# Side-chain substitutions in a minibinder for a Zn-ribbon OB-fold protein

The starting design was a 67-residue minibinder with three helices, modelled against a Zn-ribbon domain-containing OB-fold protein from Chloroflexota.

Target sequence: MATSNEFTVGAFQGFIDQRKLVGSRCGQCGALFVPPRALCHKCQGTQMNLEELSGRGTLAGFTSISIVPSAMAQEGYGRDKPYLTGVVALAEGPHIAARLADMDASKPQEVKIGTSLQAAFQDTEHEGQRRVVLTFGPAAQRKSRR

Starting design: QEVKFYFDNMTLEQILELIDSMPAMPPEEAPFMVDFIKHALRQLGYSEEEVEKVVEMIREKYPEYFQ

This is the structural model for those sequences.
Amino acid sequence: MATSNEFTVGAFQGFIDQRKLVGSRCGQCGALFVPPRALCHKCQGTQMNLEELSGRGTLAGFTSISIVPSAMAQEGYGRDKPYLTGVVALAEGPHIAARLADMDASKPQEVKIGTSLQAAFQDTEHEGQRRVVLTFGPAAQRKSRR
Amino acid sequence: QEVKFYFDNMTLEQILELIDSMPAMPPEEAPFMVDFIKHALRQLGYSEEEVEKVVEMIREKYPEYFQ
């Protein structure tokens, strides 16, 4: 019971709130999963160990968005401040979805697939509640302050 | 406004990883990642019917992240 609590969506959000990117690694076959899983989808093993990840990765895909839902407009995104949502190939292997930061969303043709990225954790407010959002941005523009 | 998707080849396994990782992003961004996933599945040759079954699976898996 207690060990399964660490392999939930809620636990993953809790790690993000602590400014940690955490996955699970299968002790049997070595496969890594993000968010953490209690069952290995590659070998069906159950010996899953939590592992804090480096936050390093490369840009595998993206799209630029300038017409946004009202919730995102409340964060200031829109035609004057588009944003990028993307796919990050983590250095440890898995591909994950994440918000991208510190890239010029108005010039998507200048955003390069394969750019080195580093995770950061952004304090935001959503519907009156504070939350931490995982973002990835160019590693050359980021200095970790964990 | 034209929406473009920029990526190099993705495998089905990588697309499934994306689906599982959607809780890493704010729920309001989910529709845009769903659109990315739909495009990636079409690039792999899945039919529109198969793509929509995947979308339904995502909505069932994460109902609080989509309307």

The binder's N-terminal loop ran alongside the target strand bearing F62 and T63. Helix 1 lay against target H95, I96 and A97, while helix 2 covered a surface that included target M72, Y83 and V87. Acidic binder side chains paired with target R37, R99 and R131.

All structures and binding effects described here were computed, not measured in a laboratory. Each candidate was made from the working design, the best found up to that point, and compared with it. Substitutions always refer to the binder.

## Candidate 1: Y6L

Y6L was predicted to bind worse. In the binder's N-terminal loop, Y6 had rested against target F62 and P108 and formed a backbone hydrogen bond with F62. Leucine only grazed target A60 and G61, and the backbone bond from binder K4 to target T63 also disappeared. The loop seemed to have slipped from its position along the strand. Tyrosine was retained.

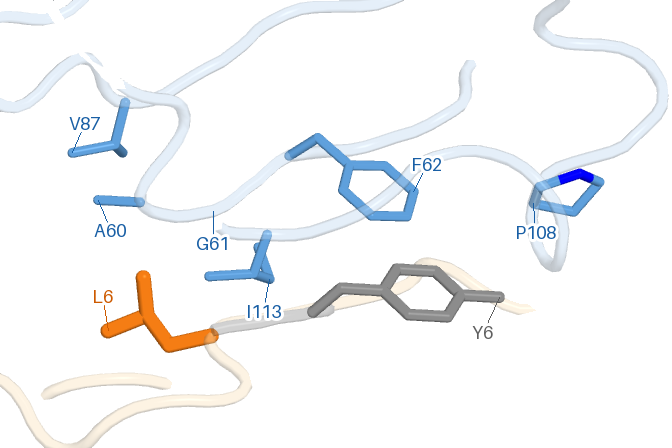
Y6L near target F62 and P108, with the old side chain in gray, the new one in orange and target residues in blue. Here and below, any dashes link polar atoms that lie close in one sampled model; the text counts only contacts that most of the models share.

## Candidate 2: E17T

E17T was expected to hurt binding greatly. E17, in helix 1, had hydrogen-bonded to the backbone of target H95. With threonine, the binder could not be placed reliably. A short, β-branched side chain may have failed to reach that backbone, and it is also less suited to a helix. The substitution was dropped.

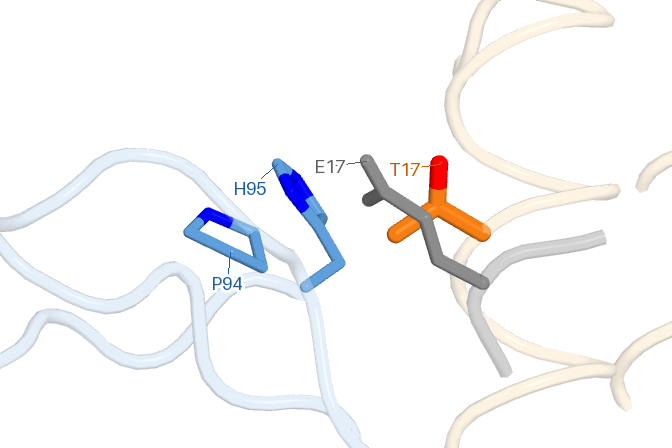
E17T with target P94 and H95.

## Candidate 3: Y6I + F32V

Y6I + F32V left predicted binding about the same, and the working design stayed in place. Unlike leucine, isoleucine at position 6 preserved the backbone bond and side-chain contact with target F62, while exchanging target P108 for I113. In helix 2, V32 kept target I65 and P69 but traded M72 and Y83 for T63 and T85. Neither aromatic ring appeared indispensable, although opposing effects could have cancelled.

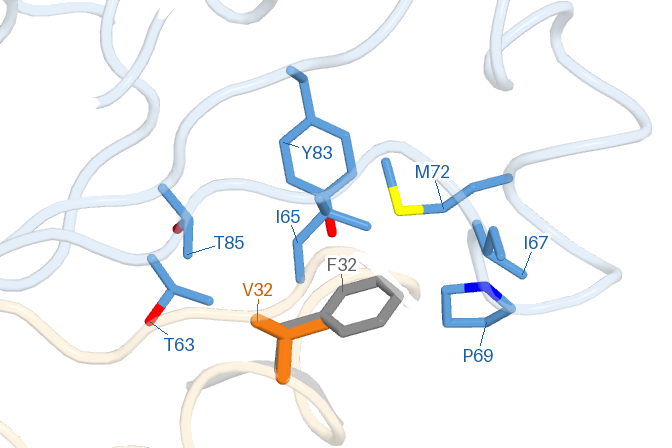
F32V among target T63, I65, P69, M72, Y83 and T85.

## Candidate 4: S21P

With S21P, the design was predicted to bind far worse. S21 in helix 1 had nestled against target I96 and hydrogen-bonded to the backbone of A97. The proline variant had no dependable binding position. Proline lacks the hydroxyl for that bond and can distort a helix, either of which might explain the result. Serine stayed.

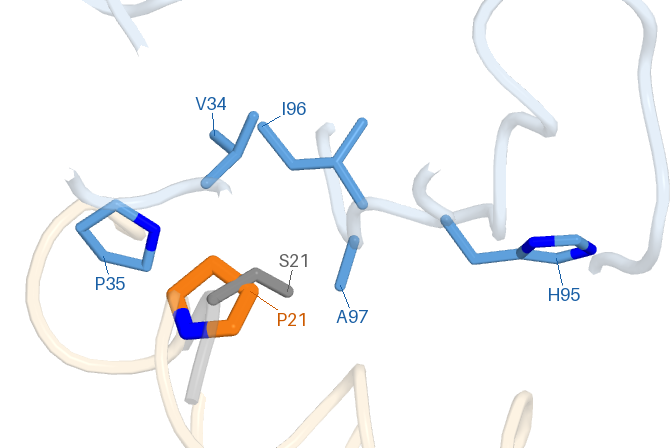
S21P beside target H95, I96 and A97.

## Candidate 5: Q14S + E29M

Together, Q14S + E29M were expected to hurt binding severely. Q14 in helix 1 had touched target H95. E29 in helix 2 had contacted target M72 and Y83 and formed a salt bridge with R99. The pair shortened one side chain and removed the other's charge, but the modelled complex was too uncertain to show which mattered more. Neither was kept.

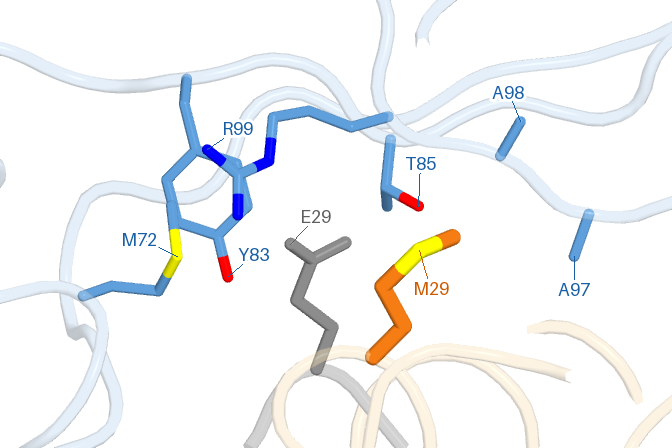
E29M with target M72, Y83 and R99.

## Candidate 6: A40M

A40M was predicted to bind better and became the working design. A40, in helix 2, had made no consistent target contact. Methionine just reached target V87, and binder M10 gained contact with target H95. The longer, flexible side chain may have filled space beside the hydrophobic patch and helped settle its neighbours, since its direct contact was slight.

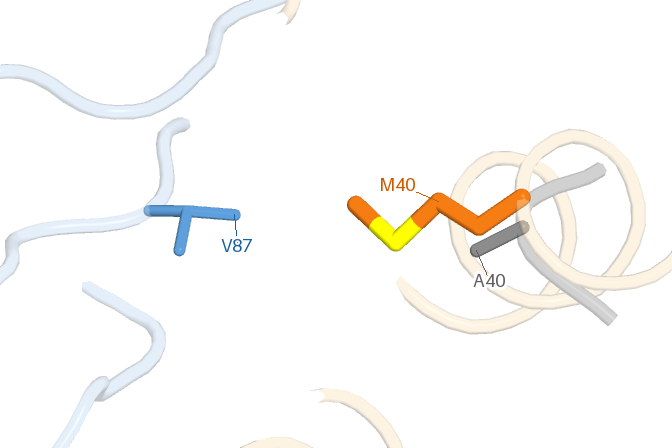
A40M near target V87.

## Candidate 7: S21I + P27T

The pair S21I + P27T was predicted to bind much worse. Isoleucine removed the hydroxyl that had bonded to target A97, while threonine replaced a proline at the start of helix 2 that had only brushed target R131. No trustworthy arrangement emerged. Losing the serine bond fitted the S21P result, but P27T could also have contributed. Both were discarded.

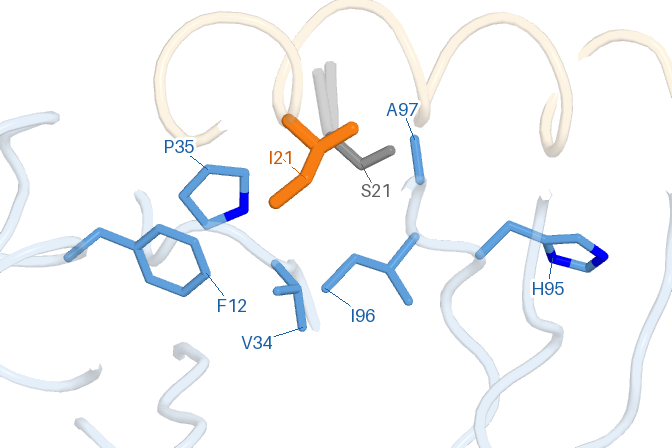
S21I with target V34, P35, I96 and A97.

## Candidate 8: E29M

On its own, E29M was expected to hurt binding, and it was not kept. Methionine still touched target M72 and Y83 and added P69, but lost glutamate's hydrogen bond to Y83 and salt bridge with R99. The site therefore seemed to favor a carboxylate, a loss that new backbone bonds from the binder's N-terminal loop did not offset. The milder outcome suggested that Q14S had added to the damage in candidate 5, although A40M was now also present.

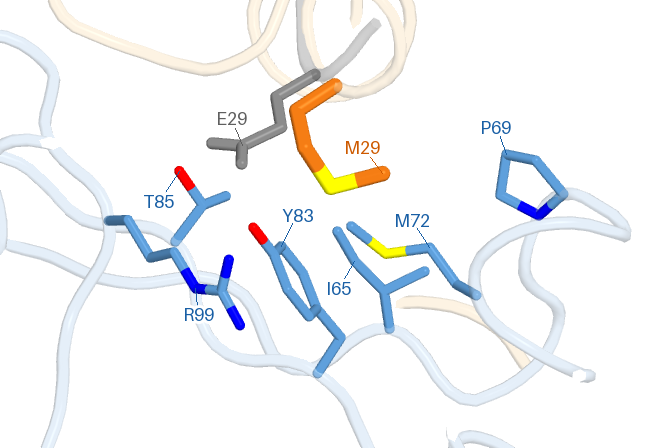
E29M among target P69, M72, Y83 and R99.

## Candidate 9: M33N

M33N was expected to hurt binding badly. M33 had extended from helix 2 to target A97, and with asparagine the binder's placement became uncertain. A shorter, polar amide was probably a poor match for this nonpolar surface. The working design kept methionine.

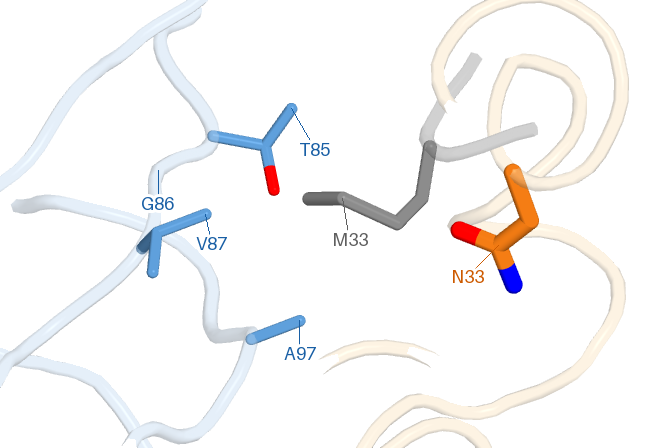
M33N facing target G86, V87 and A97.

## Candidate 10: F5T + E28S

Combining F5T + E28S gave a design predicted to bind far worse. In the N-terminal loop, threonine replaced phenylalanine's packing against target T63 with a hydrogen bond. In helix 2, E28 had touched target M72 and H126 and formed a salt bridge with R131, whereas serine merely skimmed M72. Removing the like-charge approach to target E75 did not rescue the pair. Either substitution could have been costly, and neither was retained.

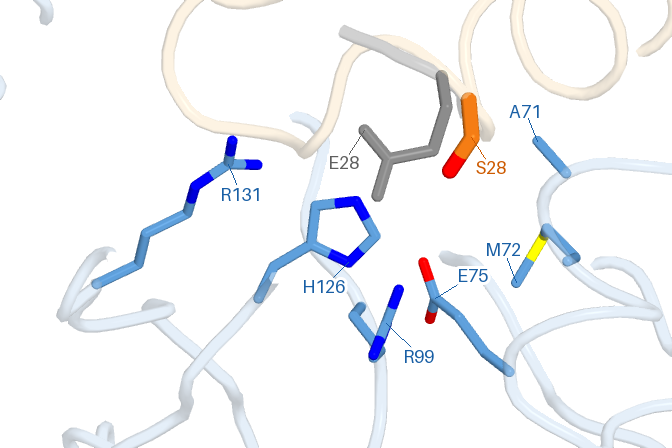
E28S near target M72, E75, H126 and R131.

## Candidate 11: V3L

V3L was expected to help binding and was carried forward with A40M. In the N-terminal loop, valine had lightly touched target T63, and leucine extended this light contact to S64 and I65. Binder Q1 gained a hydrogen bond to the backbone of target I67, though binder P26 lost contact with target R131. The extra reach may have seated the loop better along the strand.

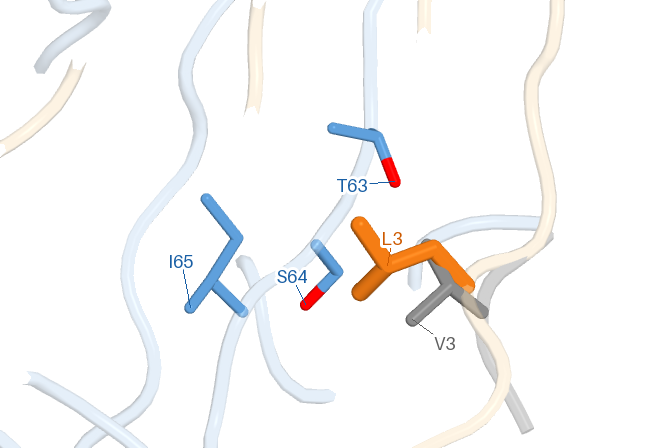
V3L alongside target T63, S64 and I65.

## Candidate 12: S21F + M25K

S21F + M25K was predicted to bind far worse and was set aside. Phenylalanine reached target F12, V34 and P35 as well as I96 and A97, but could not make serine's hydrogen bond. In the loop after helix 1, lysine kept methionine's contact with target A97 and lost A98. Broader contact at position 21 was thus no guarantee of improvement. The missing hydroxyl was again a plausible cause, as was the new charge beside a nonpolar surface.

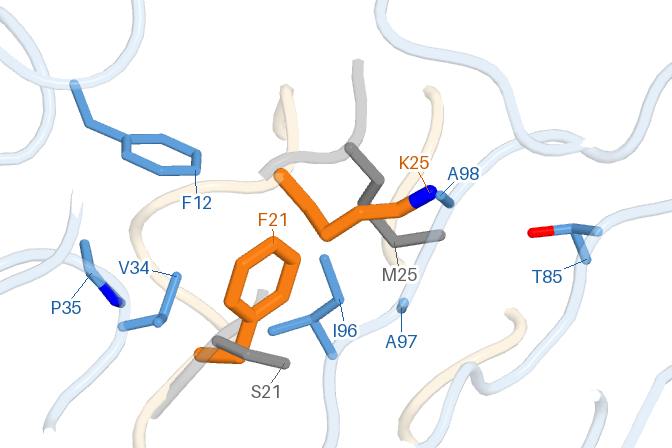
S21F and M25K with target F12, V34, P35, I96, A97 and A98.

## Candidate 13: P26I + P27W

A large loss of predicted binding followed P26I + P27W. P26, in the loop entering helix 2, had lain against target V133, but isoleucine only grazed target R99. Tryptophan made no lasting contact where P27 had brushed target R131, and binder M25 lost target A98. The rigid prolines may have shaped this turn, though their roles were not separated. Both stayed.

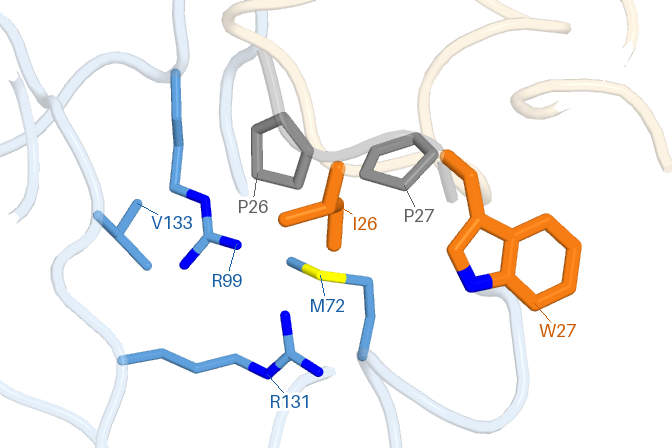
P26I and P27W near target R99, R131 and V133.

## Candidate 14: M22S

The M22S variant was predicted to bind much worse. M22, in helix 1, had only faintly touched target A97, and serine made no consistent contact. That difference alone hardly explained the outcome. Because binder P26 also lost target V133, methionine may have supported the neighbouring loop from within the binder. It was retained.

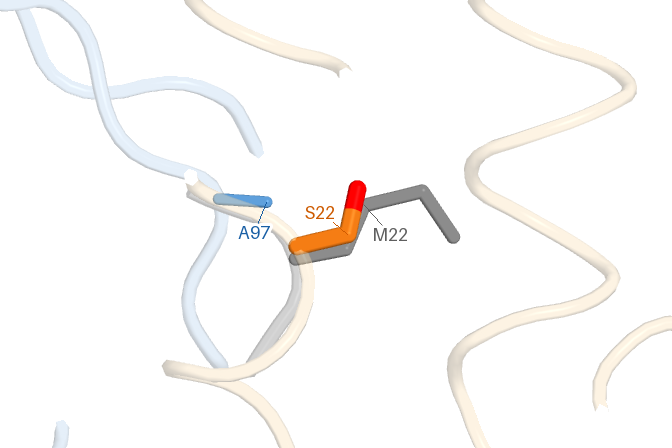
M22S near target A97.

## Candidate 15: E28N

E28N was expected to hurt binding greatly and was dropped. Glutamate had contacted target A71 and M72 and paired with R131, whereas asparagine made only glancing contact with M72. Binder Q1 also lost its hold on target I67, despite gains elsewhere in that loop. As with E28S, a shorter, neutral residue lost the salt bridge, suggesting that reach and charge outweighed any repulsion from target E75.

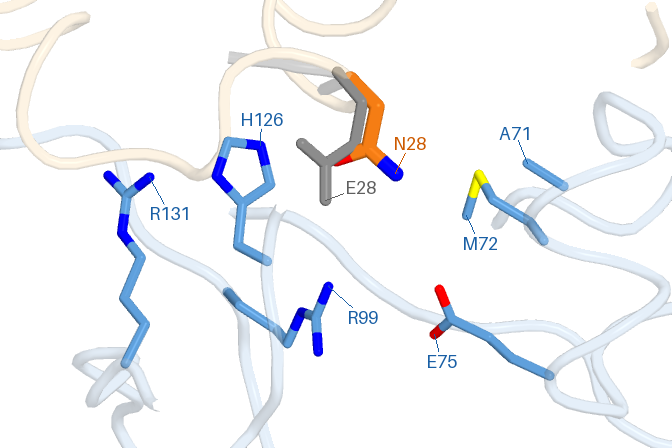
E28N with target A71, M72, E75 and R131.

## Candidate 16: Q1Y

With Q1Y, the design was predicted to bind worse. The N-terminal glutamine had hydrogen-bonded to the backbone of target S66 and I67 and rested against I67. Tyrosine lost those bonds and only brushed target I65, I67 and V68. This exposed backbone apparently suited a flexible amide better than a ring, and glutamine stayed.

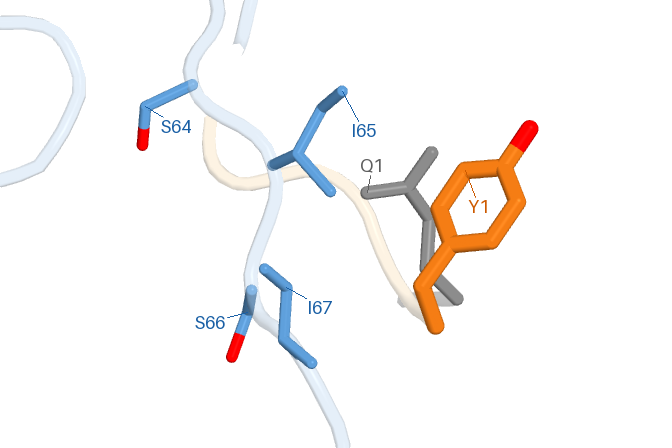
Q1Y beside target I65, S66 and I67.

## Candidate 17: F5M

F5M was expected to hurt binding substantially. The loop phenylalanine had lain against target T63, while methionine made only marginal contact with F62 and T63. Binder M25 and E28 also lost contact with target A98 and A71, respectively. Together with the earlier pair containing F5T, this suggested that a broad, rigid ring mattered here. The working design was unchanged.

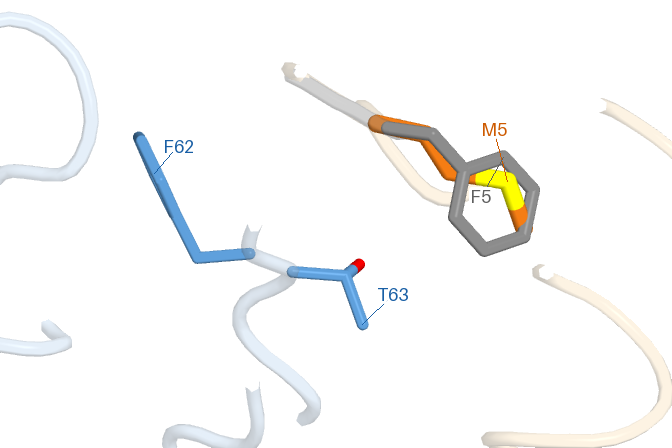
F5M with target F62 and T63.

## Candidate 18: D8K + E29D

D8K + E29D was predicted to bind far better and became the working design. In the N-terminal loop, lysine made firm contact with target I113, which aspartate had only grazed. In helix 2, D29 preserved the salt bridge with target R99 and hydrogen-bonded to Y83 and T85. Binder P26 gained contact with target R99, and binder E28 moved away from target E75 to touch P69. Unlike methionine, aspartate kept the charge at position 29, and its shorter reach may have fitted the polar groups better. The gain could not be assigned to either substitution alone.

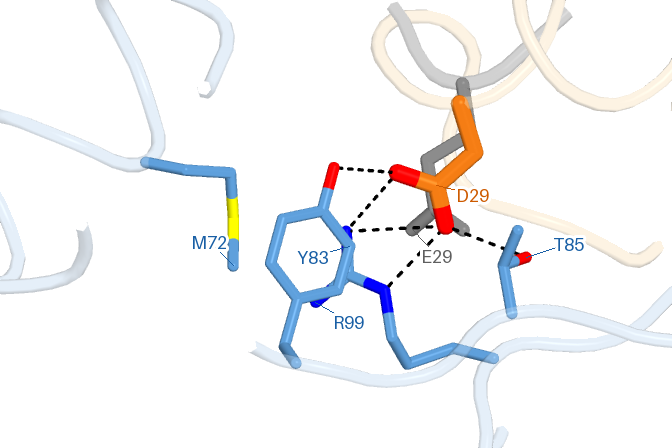
E29D among target Y83, T85 and R99.

## The resulting design

The best design carried V3L + D8K + E29D + A40M. It was predicted to bind far better than the start, with a confidently modelled interface.

Final design: QELKFYFKNMTLEQILELIDSMPAMPPEDAPFMVDFIKHMLRQLGYSEEEVEKVVEMIREKYPEYFQ

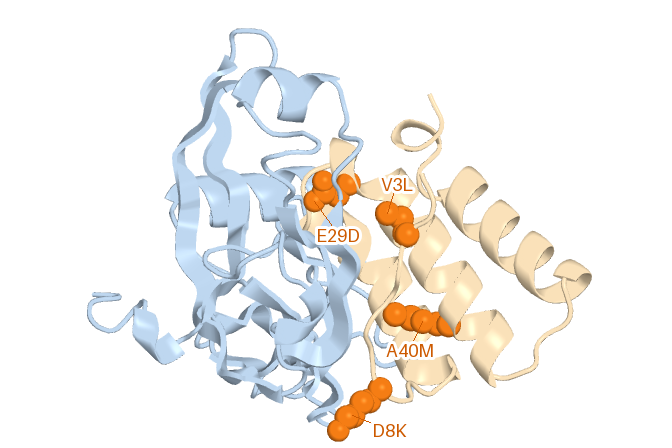
The final complex, with the target in pale blue, the binder in pale orange and side chains that differ from the start as orange spheres.

## What the predictions favored

Along target F62 to I67, the predictions favored a closely aligned binder loop, with an amide at position 1, leucine at 3 and an aromatic ring at 5. Position 6 needed to preserve the backbone pairing with target F62, as tyrosine and isoleucine did and leucine did not.

Beside target H95 to A97, the favored binder side chains could bond to exposed backbone: glutamate at 17 and a small serine at 21. The nonpolar surface around target V87 and A97 suited methionine at binder positions 33 and 40. Binder M22 and the P26 and P27 turn appeared to provide support, while position 32 tolerated valine in combination with Y6I.

Near target R99, the predictions favored acidic residues at binder positions 28 and 29, both of which paired with that arginine in the final design. The best arrangement used glutamate at 28 and aspartate at 29, accompanied by lysine at 8 against target I113. The changes to avoid were neutralizing those acids, replacing the backbone-binding polar groups, and exchanging binder M22 or M33 for short polar residues.